# Mutating a minibinder against a RimJ/RimL acetyltransferase

The target is a RimJ/RimL family protein N-acetyltransferase from Eubacteriales.

Target sequence: MGKIDLIPVKENELELLHKMQVESFMPLYEKYHDDCSPAIETLERIKKRAAIPNRQYYFIMQDVDRVGAINLGHNDPEEKHISFISPLFILPQYQDQGMGYKAIQAAFELYQEVKEWILETILQEPRNCHLYEKCGFVRFGREVVVNDKMTLITYRLERNAPSKEG

Starting binder: MSDKVIRFPPLEIGDEAVEIVLWEYNGKKYVFIRIKGVYPSDPYEVDDEEFEKILKLAKEAEEKQKQ

Computed backbone of the complex, before any changes:
């Protein structure tokens, strides 16, 4: 399995990012019909998220292939030690190959100053929940019922800063 | 780098603890609203009218809970 790298998405690549996001989330949208699904998010909304100064989109790269994307960073300009993961997706043809786990590990390496990681996922999707628990995330806060098929849950991971040598 | 950040302590609005942060960056105004225990949301850009409305509501909520 090739090395996973996170490479910043350029402004002229946001249309490609949007196409990948729609492709990756359409199966979930067809299952749940969530009005806030990433599958029906507009390119204009993605451009606005990309312009947020404290957030950054990355392509998830396996060697030279763009296999997915992840958005990282803080929402509060003074809470740089807290990072959100939103979204994280792997293209359907690359799923179930451990790439989500490796992408999250790469995010931890890139953002070593971050002490707290937060993400949201669908309760009824056990593979994603298992992925985050394998990474060390634990359930956090309350469930949010979206409709009769779908409940959103939050996962949180606390990480310590690297120790000083000696 | 944000130019100016306006922060409130957690505000009790109904049954929720709500955190509101407002700031400016490069001439644009942003708001971040966080409900404790609910999924994360993005900060969003607002115009001057919405910014002032949110600021006013947050100040009123803060004043009420100091009683």
């Amino acid at each position: 399995m090739g090395k996973i790298d996170l490479i910043p998405v350029k402004e002229n690549e946001l249309e490609l990012l949007h196409k990948m996001q729609v492709e990756s989330f359409m199966p979930l949208y067809e299952k749940y019909h969530d009005d806030c699904s990433p599958a029906i998010e507009t390119l204009e909304r993605i451009k606005k998220r990309a312009a947020i100064p404290n957030r950054q989109y990355y392509f998830i790269m396996q060697d030279v292939d763009r296999v997915g994307a992840i958005n990282l960073g803080h929402n509060d300009p003074e809470e740089k030690h807290i990072s959100f993961i939103s979204p994280l997706f792997i293209l359907p043809q690359y799923q179930d190959q451990g790439m989500g786990y490796k992408a999250i590990q790469a995010a931890f390496e890139l953002y070593q100053e971050v002490k707290e990681w937060i993400l949201e996922t669908i309760l009824q999707e056990p593979r994603n929940c298992h992925l985050y628990e394998k990474c060390g995330f634990v359930r956090f806060g309350r469930e949010v019922v979206v409709n009769d098929k779908m409940t959103l849950i939050t996962y949180r991971l606390e990480r310590n800063a690297p120790s000083k040598e000696g | 780098m944000s130019d100016k950040v306006i922060r409130f302590p957690p505000l009790e609005i109904g049954d929720e603890a709500v955190e509101i942060v407002l700031w400016e960056y490069n001439g644009k105004k942003y708001v971040f609203i966080r409900i404790k225990g609910v999924y994360p949301s993005d900060p969003y850009e607002v115009d001057d009218e919405e910014f002032e409305k949110i600021l006013k509501l947050a100040k009123e909520a803060e004043e009420k809970q100091k009683q």

All structures and binding outcomes are predictions from a modeled interface, not measurements.

## 1. Positions 37, 39 and 42

The binder's loop takes Gly37 to Pro, Tyr39 to Gln and Asp42 to Leu. Originally, Gly37 forms a backbone hydrogen bond with target Arg142, Tyr39 rests against target Glu120 and Leu152, and Asp42 forms salt bridges with target Arg45, Arg49 and Arg55.

Under these mutations, predicted affinity moves sharply downward, and the starting binder remains the running best. The variant cannot be placed reliably. Plausible causes are that proline restricts the backbone and that leucine cannot balance the arginines' charge.

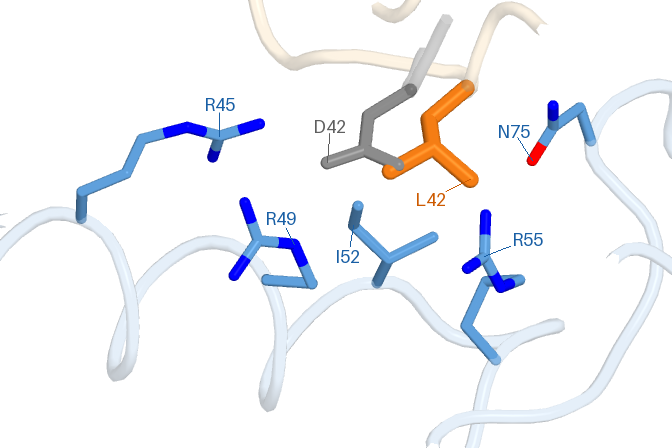
Binder Asp42 (gray) to Leu (orange), overlaid on the earlier pose, with target Arg45, Arg49, Ile52, Arg55 and Asn75 (blue). Each close-up shows one of several predicted models, with close polar atoms joined by dashes; the description keeps to bonds found in a majority of the models.

## 2. Positions 32 and 39

This design changes binder Phe32 to Tyr and Tyr39 to Pro. Phe32, on strand 4, lies against target Asn75 and Asp76, while Tyr39 meets target Glu120 and Leu152.

With these mutations, predicted affinity rises greatly, making this the running best. Tyr32 retains its partners, Pro39 keeps only Glu120, and binder Ser41 loses a backbone hydrogen bond to target Asn75. The contacts do not explain the gain. Proline may stiffen the loop, or the hydroxyl may suit its polar surroundings.

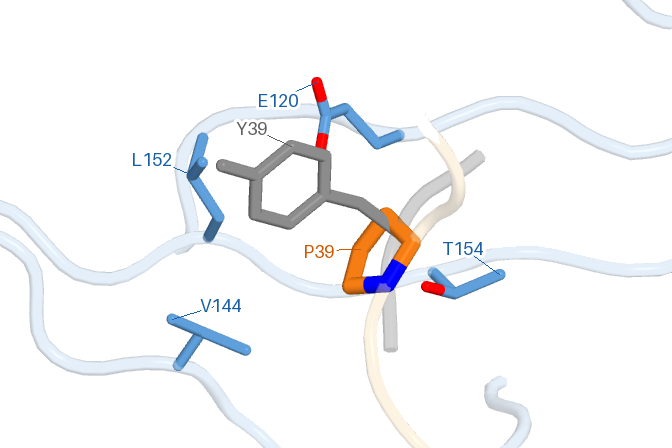
Binder Tyr39 to Pro, with target Glu120, Val144, Leu152 and Thr154.

## 3. Positions 7, 34 and 38

The binder takes Arg7 to Tyr, Arg34 to Met and Val38 to Ala. Arg7, on strand 1, forms salt bridges with target Asp76 and Glu78, and Arg34, on strand 4, with target Glu79. Loop residue Val38 grazes target Arg142 and Val144.

When these mutations are applied, binding is expected to weaken greatly, and they are dropped. No dependable pose emerges. Removing positive charge beside an acidic target loop is a likely cause.

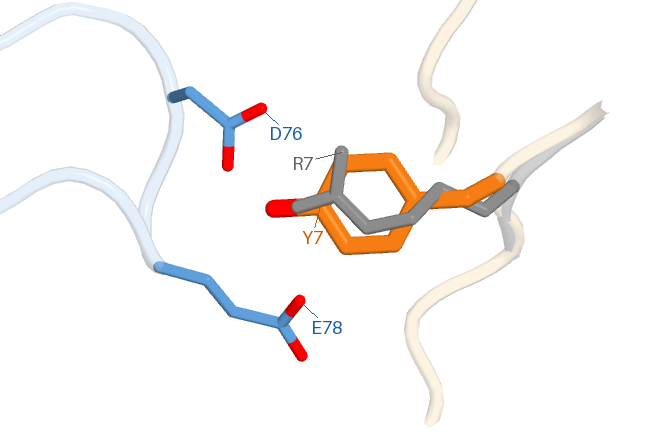
Binder Arg7 to Tyr, overlaid on the earlier pose, with target Asp76 and Glu78.

## 4. Positions 7 and 44

The mutations are binder Arg7 to Lys and Tyr44 to Glu. Arg7 pairs with target Asp76 and Glu78, while loop residue Tyr44 has no consistent partner.

Under this pair, predicted affinity hardly moves, and the running best stands. Lys7 preserves the salt bridges but loses packing against Glu78, and Glu44 pairs with target Arg45. Positive charge may matter more than exact shape at position 7.

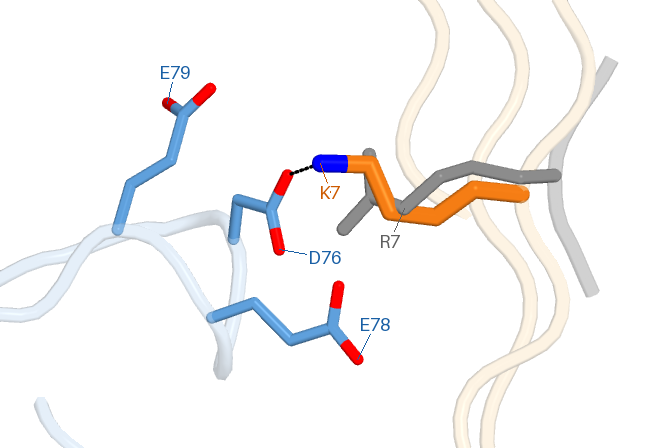
Binder Arg7 to Lys, with target Asp76, Glu78 and Glu79.

## 5. Positions 32, 34 and 36

This design changes binder Tyr32 to Ile, Arg34 to Leu and Lys36 to Glu. Tyr32 contacts target Asn75 and Asp76, Arg34 pairs with target Glu79, and loop residue Lys36 makes a backbone hydrogen bond to target Arg142.

With these mutations, predicted affinity falls steeply, and none is kept. Ile32 reaches only Asp76, Leu34 merely brushes it, and Glu36 retains the backbone bond. Losing the ring and the salt bridge may each contribute.

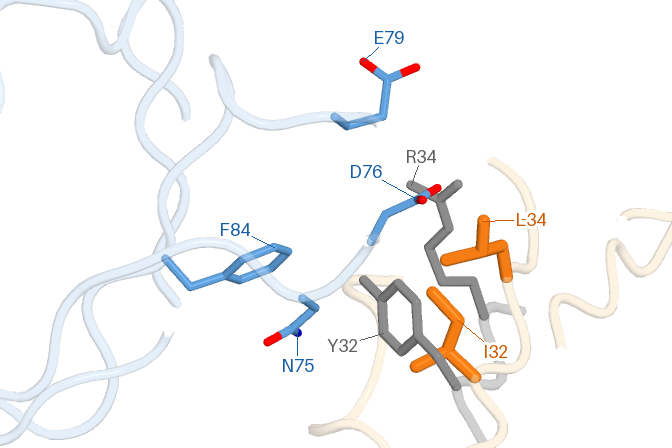
Binder Tyr32 to Ile and Arg34 to Leu, with target Asn75, Asp76, Glu79 and Phe84.

## 6. Positions 25, 32 and 41

The binder takes Tyr25 to His, Tyr32 to Asn and Ser41 to Tyr. Tyr25, on strand 3, rests on target Pro53. Tyr32 covers target Asn75 and Asp76, and loop residue Ser41 just reaches Asn75.

When these mutations are applied, modeled binding weakens, so the running best holds. His25 still meets Pro53, while Asn32 and Tyr41 make backbone-mediated hydrogen bonds to Asn75. These may not compensate for the aromatic packing lost at position 32.

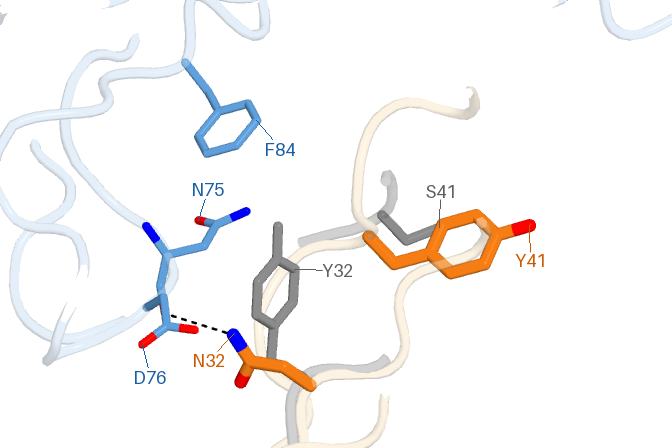
Binder Tyr32 to Asn and Ser41 to Tyr, with target Asn75, Asp76 and Phe84.

## 7. Positions 30 and 42

The mutations are binder Tyr30 to Asn and Asp42 to Ala. Tyr30, on strand 4, lies against target Pro53. In the running best, Asp42 pairs with target Arg49 and Arg55 and touches target Ile52.

Under these mutations, predicted affinity moves far downward, and the design is discarded. Its placement is uncertain, but it probably suffers from losing a ring, a complementary charge, or both.

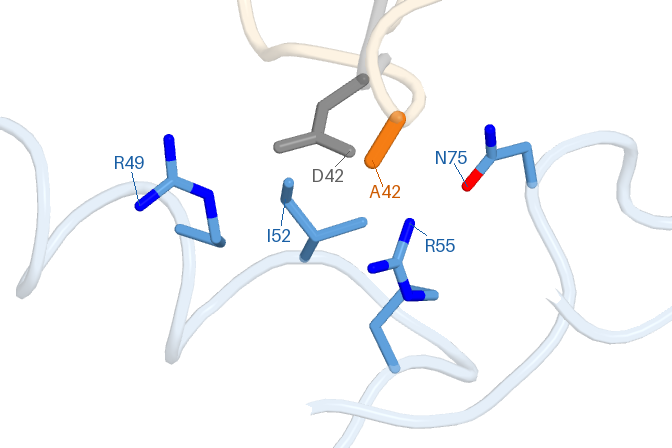
Binder Asp42 to Ala, overlaid on the earlier pose, with target Arg49, Ile52, Arg55 and Asn75.

## 8. Positions 5 and 7

Binder strand 1 takes Val5 to Ile and Arg7 to Thr. Val5 contacts target Pro77 and Glu78, and Arg7 bridges target Asp76 and Glu78.

With this pair, predicted affinity falls sharply, leaving the running best unchanged. Ile5 keeps the same partners, but Thr7 only skims Glu78. The likely cost is that short, neutral threonine cannot form the salt bridges that arginine and lysine provide.

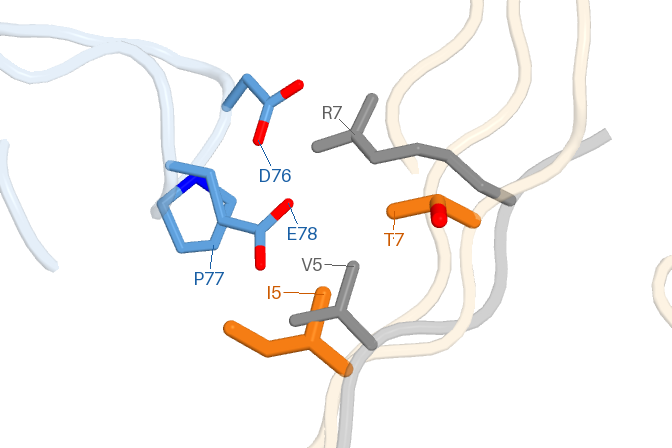
Binder Val5 to Ile and Arg7 to Thr, with target Asp76, Pro77 and Glu78.

## 9. Positions 37 and 44

This design changes binder Gly37 to Glu and Tyr44 to Glu. Gly37 bonds backbone to backbone with target Arg142, and Tyr44 makes no lasting contact.

When these mutations are applied, predicted binding persists about unchanged, and neither is carried forward. Glu37 keeps the bond and leans on target Gly141, while Glu44 pairs with target Arg45. The cost of drawing charged groups out of water may offset these additions.

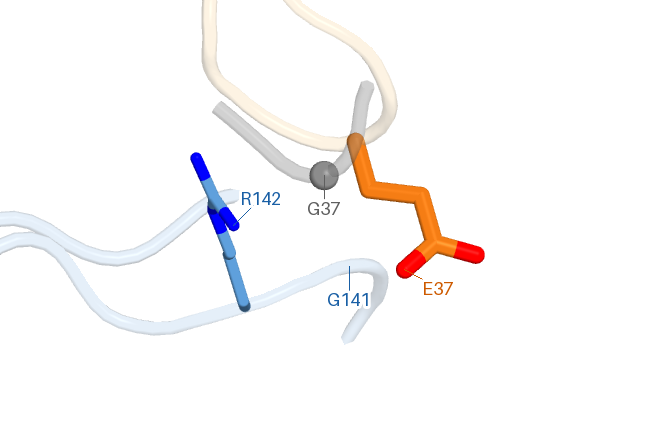
Binder Gly37 to Glu, with target Gly141 and Arg142.

## 10. Positions 30, 32 and 38

The binder takes Tyr30 to Phe, Tyr32 to Phe and Val38 to Trp. Tyr30 meets target Pro53, Tyr32 meets target Asn75 and Asp76, and Val38 lightly contacts target Arg142 and Val144.

Under these mutations, predicted affinity moves downward, and the running best stays. The phenylalanines keep their partners and Trp38 sits more fully against Arg142 and Val144, but binder Lys36 loses its backbone bond to Arg142. Tryptophan's bulk may shift the loop, or the missing hydroxyls may matter.

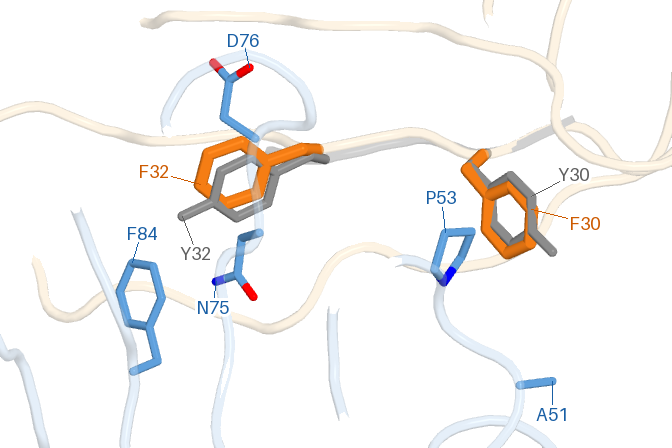
Binder Tyr30 to Phe and Tyr32 to Phe, with target Ala51, Pro53, Asn75, Asp76 and Phe84.

## 11. Positions 37 and 43

The binder's loop takes Gly37 to Glu and Pro43 to Val. Gly37 bonds to the backbone of target Arg142, and Pro43 lies against target Ile52 and Asn75.

With these mutations, predicted affinity rises, and both enter the running best. Glu37 again keeps its bond and adds target Gly141, while Val43 retains proline's partners. Among other shifts, binder Tyr30 gains target Ile52, and binder Pro39 trades target Glu120 for Phe84. Valine may let the loop settle differently, since Glu37 brings no evident gain in design 9, but neither mutation is tested alone.

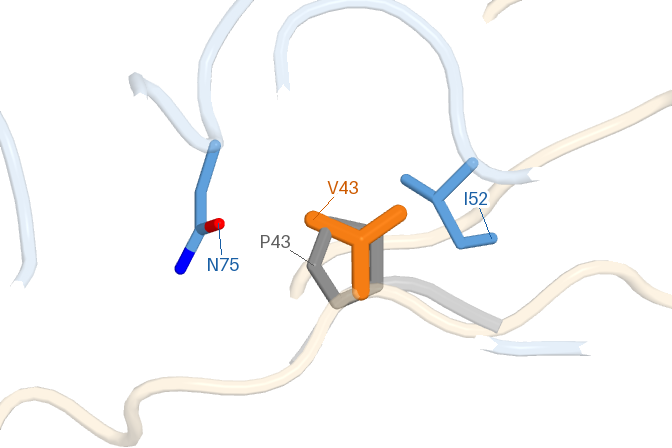
Binder Pro43 to Val, with target Ile52 and Asn75.

## 12. Positions 19, 42 and 44

The mutations are binder Glu19 to Lys, Asp42 to Glu and Tyr44 to Glu. Glu19, on strand 3, has no stable partner, though it lies near like-charged target Glu79 in the starting complex. Asp42 now pairs with target Arg45 and Arg49, and Tyr44 rests on Arg45.

When these mutations are applied, binding is predicted to strengthen, giving a new running best. Lys19 forms salt bridges with target Asp76 and Glu79, while binder Arg34 releases Glu79. Glu42 keeps its arginine partners despite approaching target Glu41, and Glu44 pairs with Arg45. Better overall charge matching probably explains the gain.

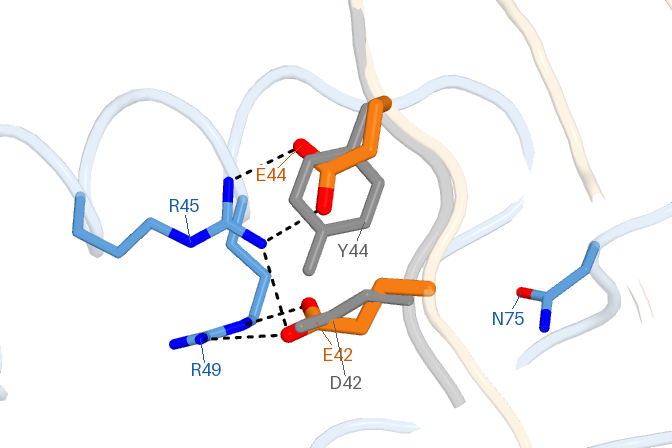
Binder Asp42 to Glu and Tyr44 to Glu, with target Arg45, Arg49 and Asn75.

## 13. Positions 25 and 34

This design changes binder Tyr25 to Ile and Arg34 to Leu. Tyr25 lies on target Pro53, and Arg34 now only brushes target Phe84 and Ile118.

Under this pair, predicted affinity moves steeply downward, and neither mutation is kept. Ile25 still meets Pro53, but Leu34 has no regular partner. Packing is also lost between binder Lys36 and target Phe140, and between binder Pro39 and target Ile153. The direct contact changes seem too modest to explain the drop, so the old residues may help position their neighbors.

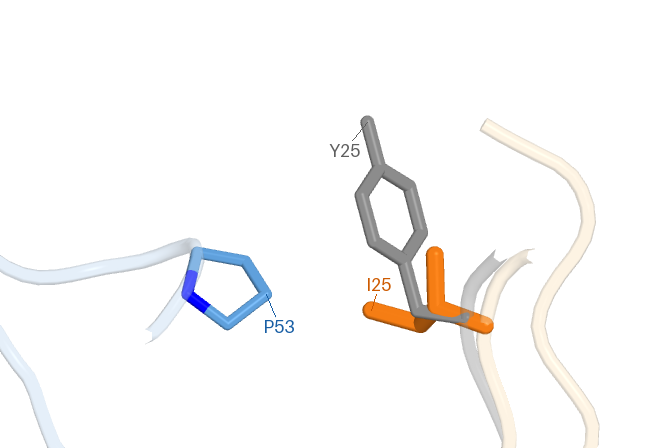
Binder Tyr25 to Ile, with target Pro53.

## 14. Positions 25 and 36

The binder takes Tyr25 to Glu and Lys36 to Ile. The old residues lie against target Pro53 and Phe140, respectively.

With these mutations, predicted affinity falls greatly, and the running best is retained. The model yields no trustworthy arrangement. Glutamate is probably a poor substitute for a ring against proline, and branched isoleucine may also disturb the loop.

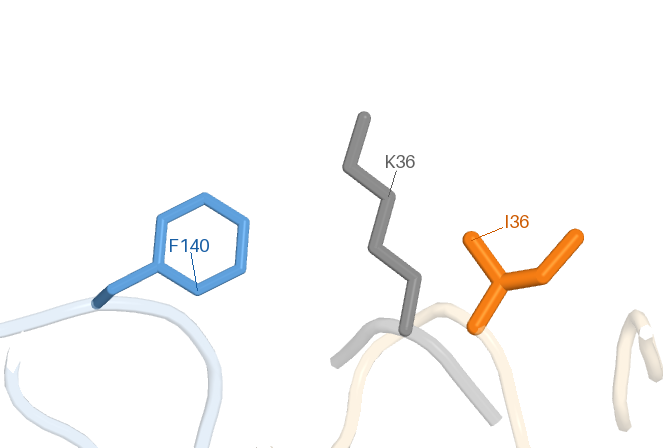
Binder Lys36 to Ile, overlaid on the earlier pose, with target Phe140.

## 15. Positions 30 and 38

The mutations are binder Tyr30 to Gly and Val38 to Gln. Tyr30 covers target Ile52 and Pro53, and Val38 contacts target Val144.

When these mutations are applied, binding is expected to weaken severely, and they are set aside. The new contacts cannot be assigned with confidence. Glycine removes the ring and may loosen the strand, while polar glutamine may suit nonpolar Val144 poorly.

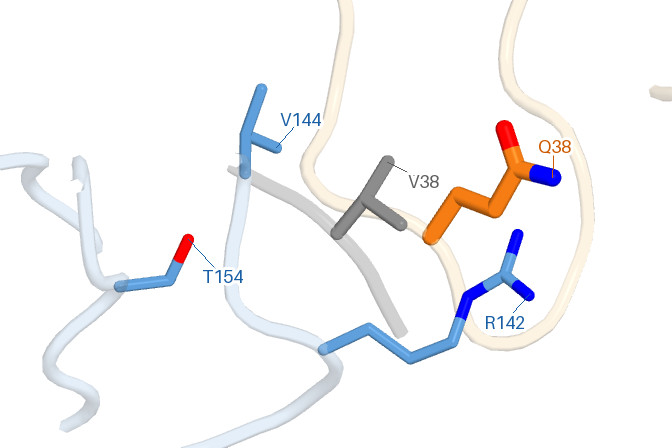
Binder Val38 to Gln, overlaid on the earlier pose, with target Arg142, Val144 and Thr154.

## 16. Positions 16, 19 and 42

This design changes binder Glu16 to Tyr, Lys19 to His and Glu42 to Gln. Glu16, on strand 3, pairs with target Arg142, Lys19 with target Asp76 and Glu79, and Glu42 with target Arg45 and Arg49.

Under these mutations, predicted affinity moves sharply downward, and the running best stands. No convincing pose is found. Each replacement is neutral or mostly so, which probably removes salt bridges across the interface.

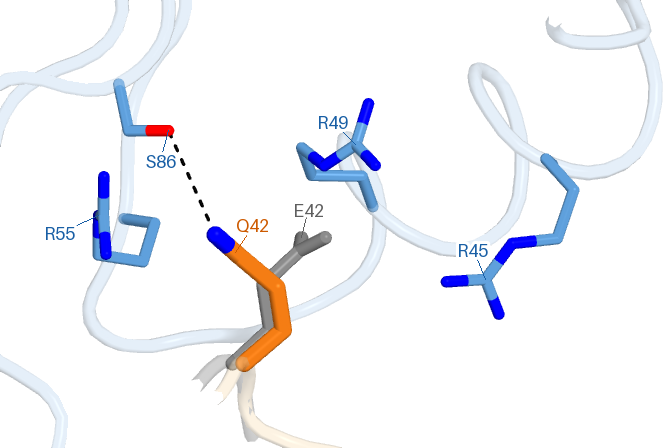
Binder Glu42 to Gln, overlaid on the earlier pose, with target Arg45, Arg49, Arg55 and Ser86.

## What the predictions favor

Design 12 is the overall best, with a confidently modeled interface and far better predicted binding than the start. It carries Glu19 to Lys, Phe32 to Tyr, Gly37 to Glu, Tyr39 to Pro, Asp42 to Glu, Pro43 to Val and Tyr44 to Glu.

Final binder: MSDKVIRFPPLEIGDEAVKIVLWEYNGKKYVYIRIKEVPPSEVEEVDDEEFEKILKLAKEAEEKQKQ

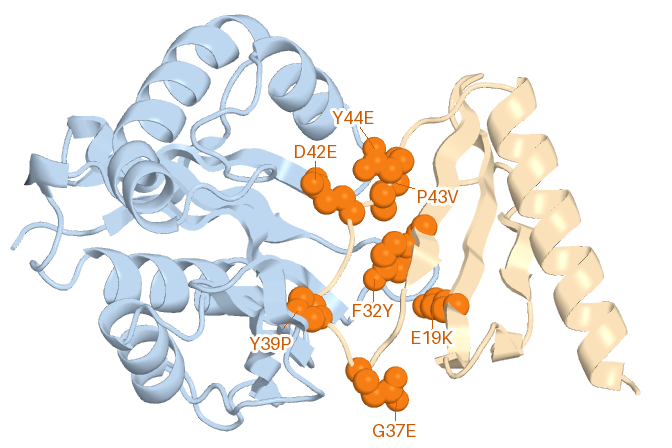
The final complex, with the target pale blue, the binder pale orange and side chains that differ from the start as orange spheres.

Because mutations are tested in groups, individual preferences remain inferences. The predictions favor positive side chains at binder positions 7 and 19, facing target Asp76, Glu78 and Glu79. They favor acidic ones at binder position 16, facing target Arg142, and at 42, facing target Arg45 and Arg49. Binder Glu44 fits this pattern but shows no clear benefit of its own.

For packing, the predictions favor tyrosines at binder positions 25 and 30 over target Pro53, and at 32 against target Asn75 and Asp76. In the binder's loop, the preferred arrangement keeps the backbone bond from position 37 to target Arg142 and uses compact nonpolar residues: Val38 and Pro39 near target Val144, Pro40 on target Phe84, and Val43 on target Ile52.

The changes to avoid are those found in designs with weaker predicted binding: neutralizing the paired charges, replacing those tyrosines, or exchanging binder Val38 for a much smaller, bulkier or polar residue. The same holds for making binder Arg34 nonpolar, even where its direct contacts look slight.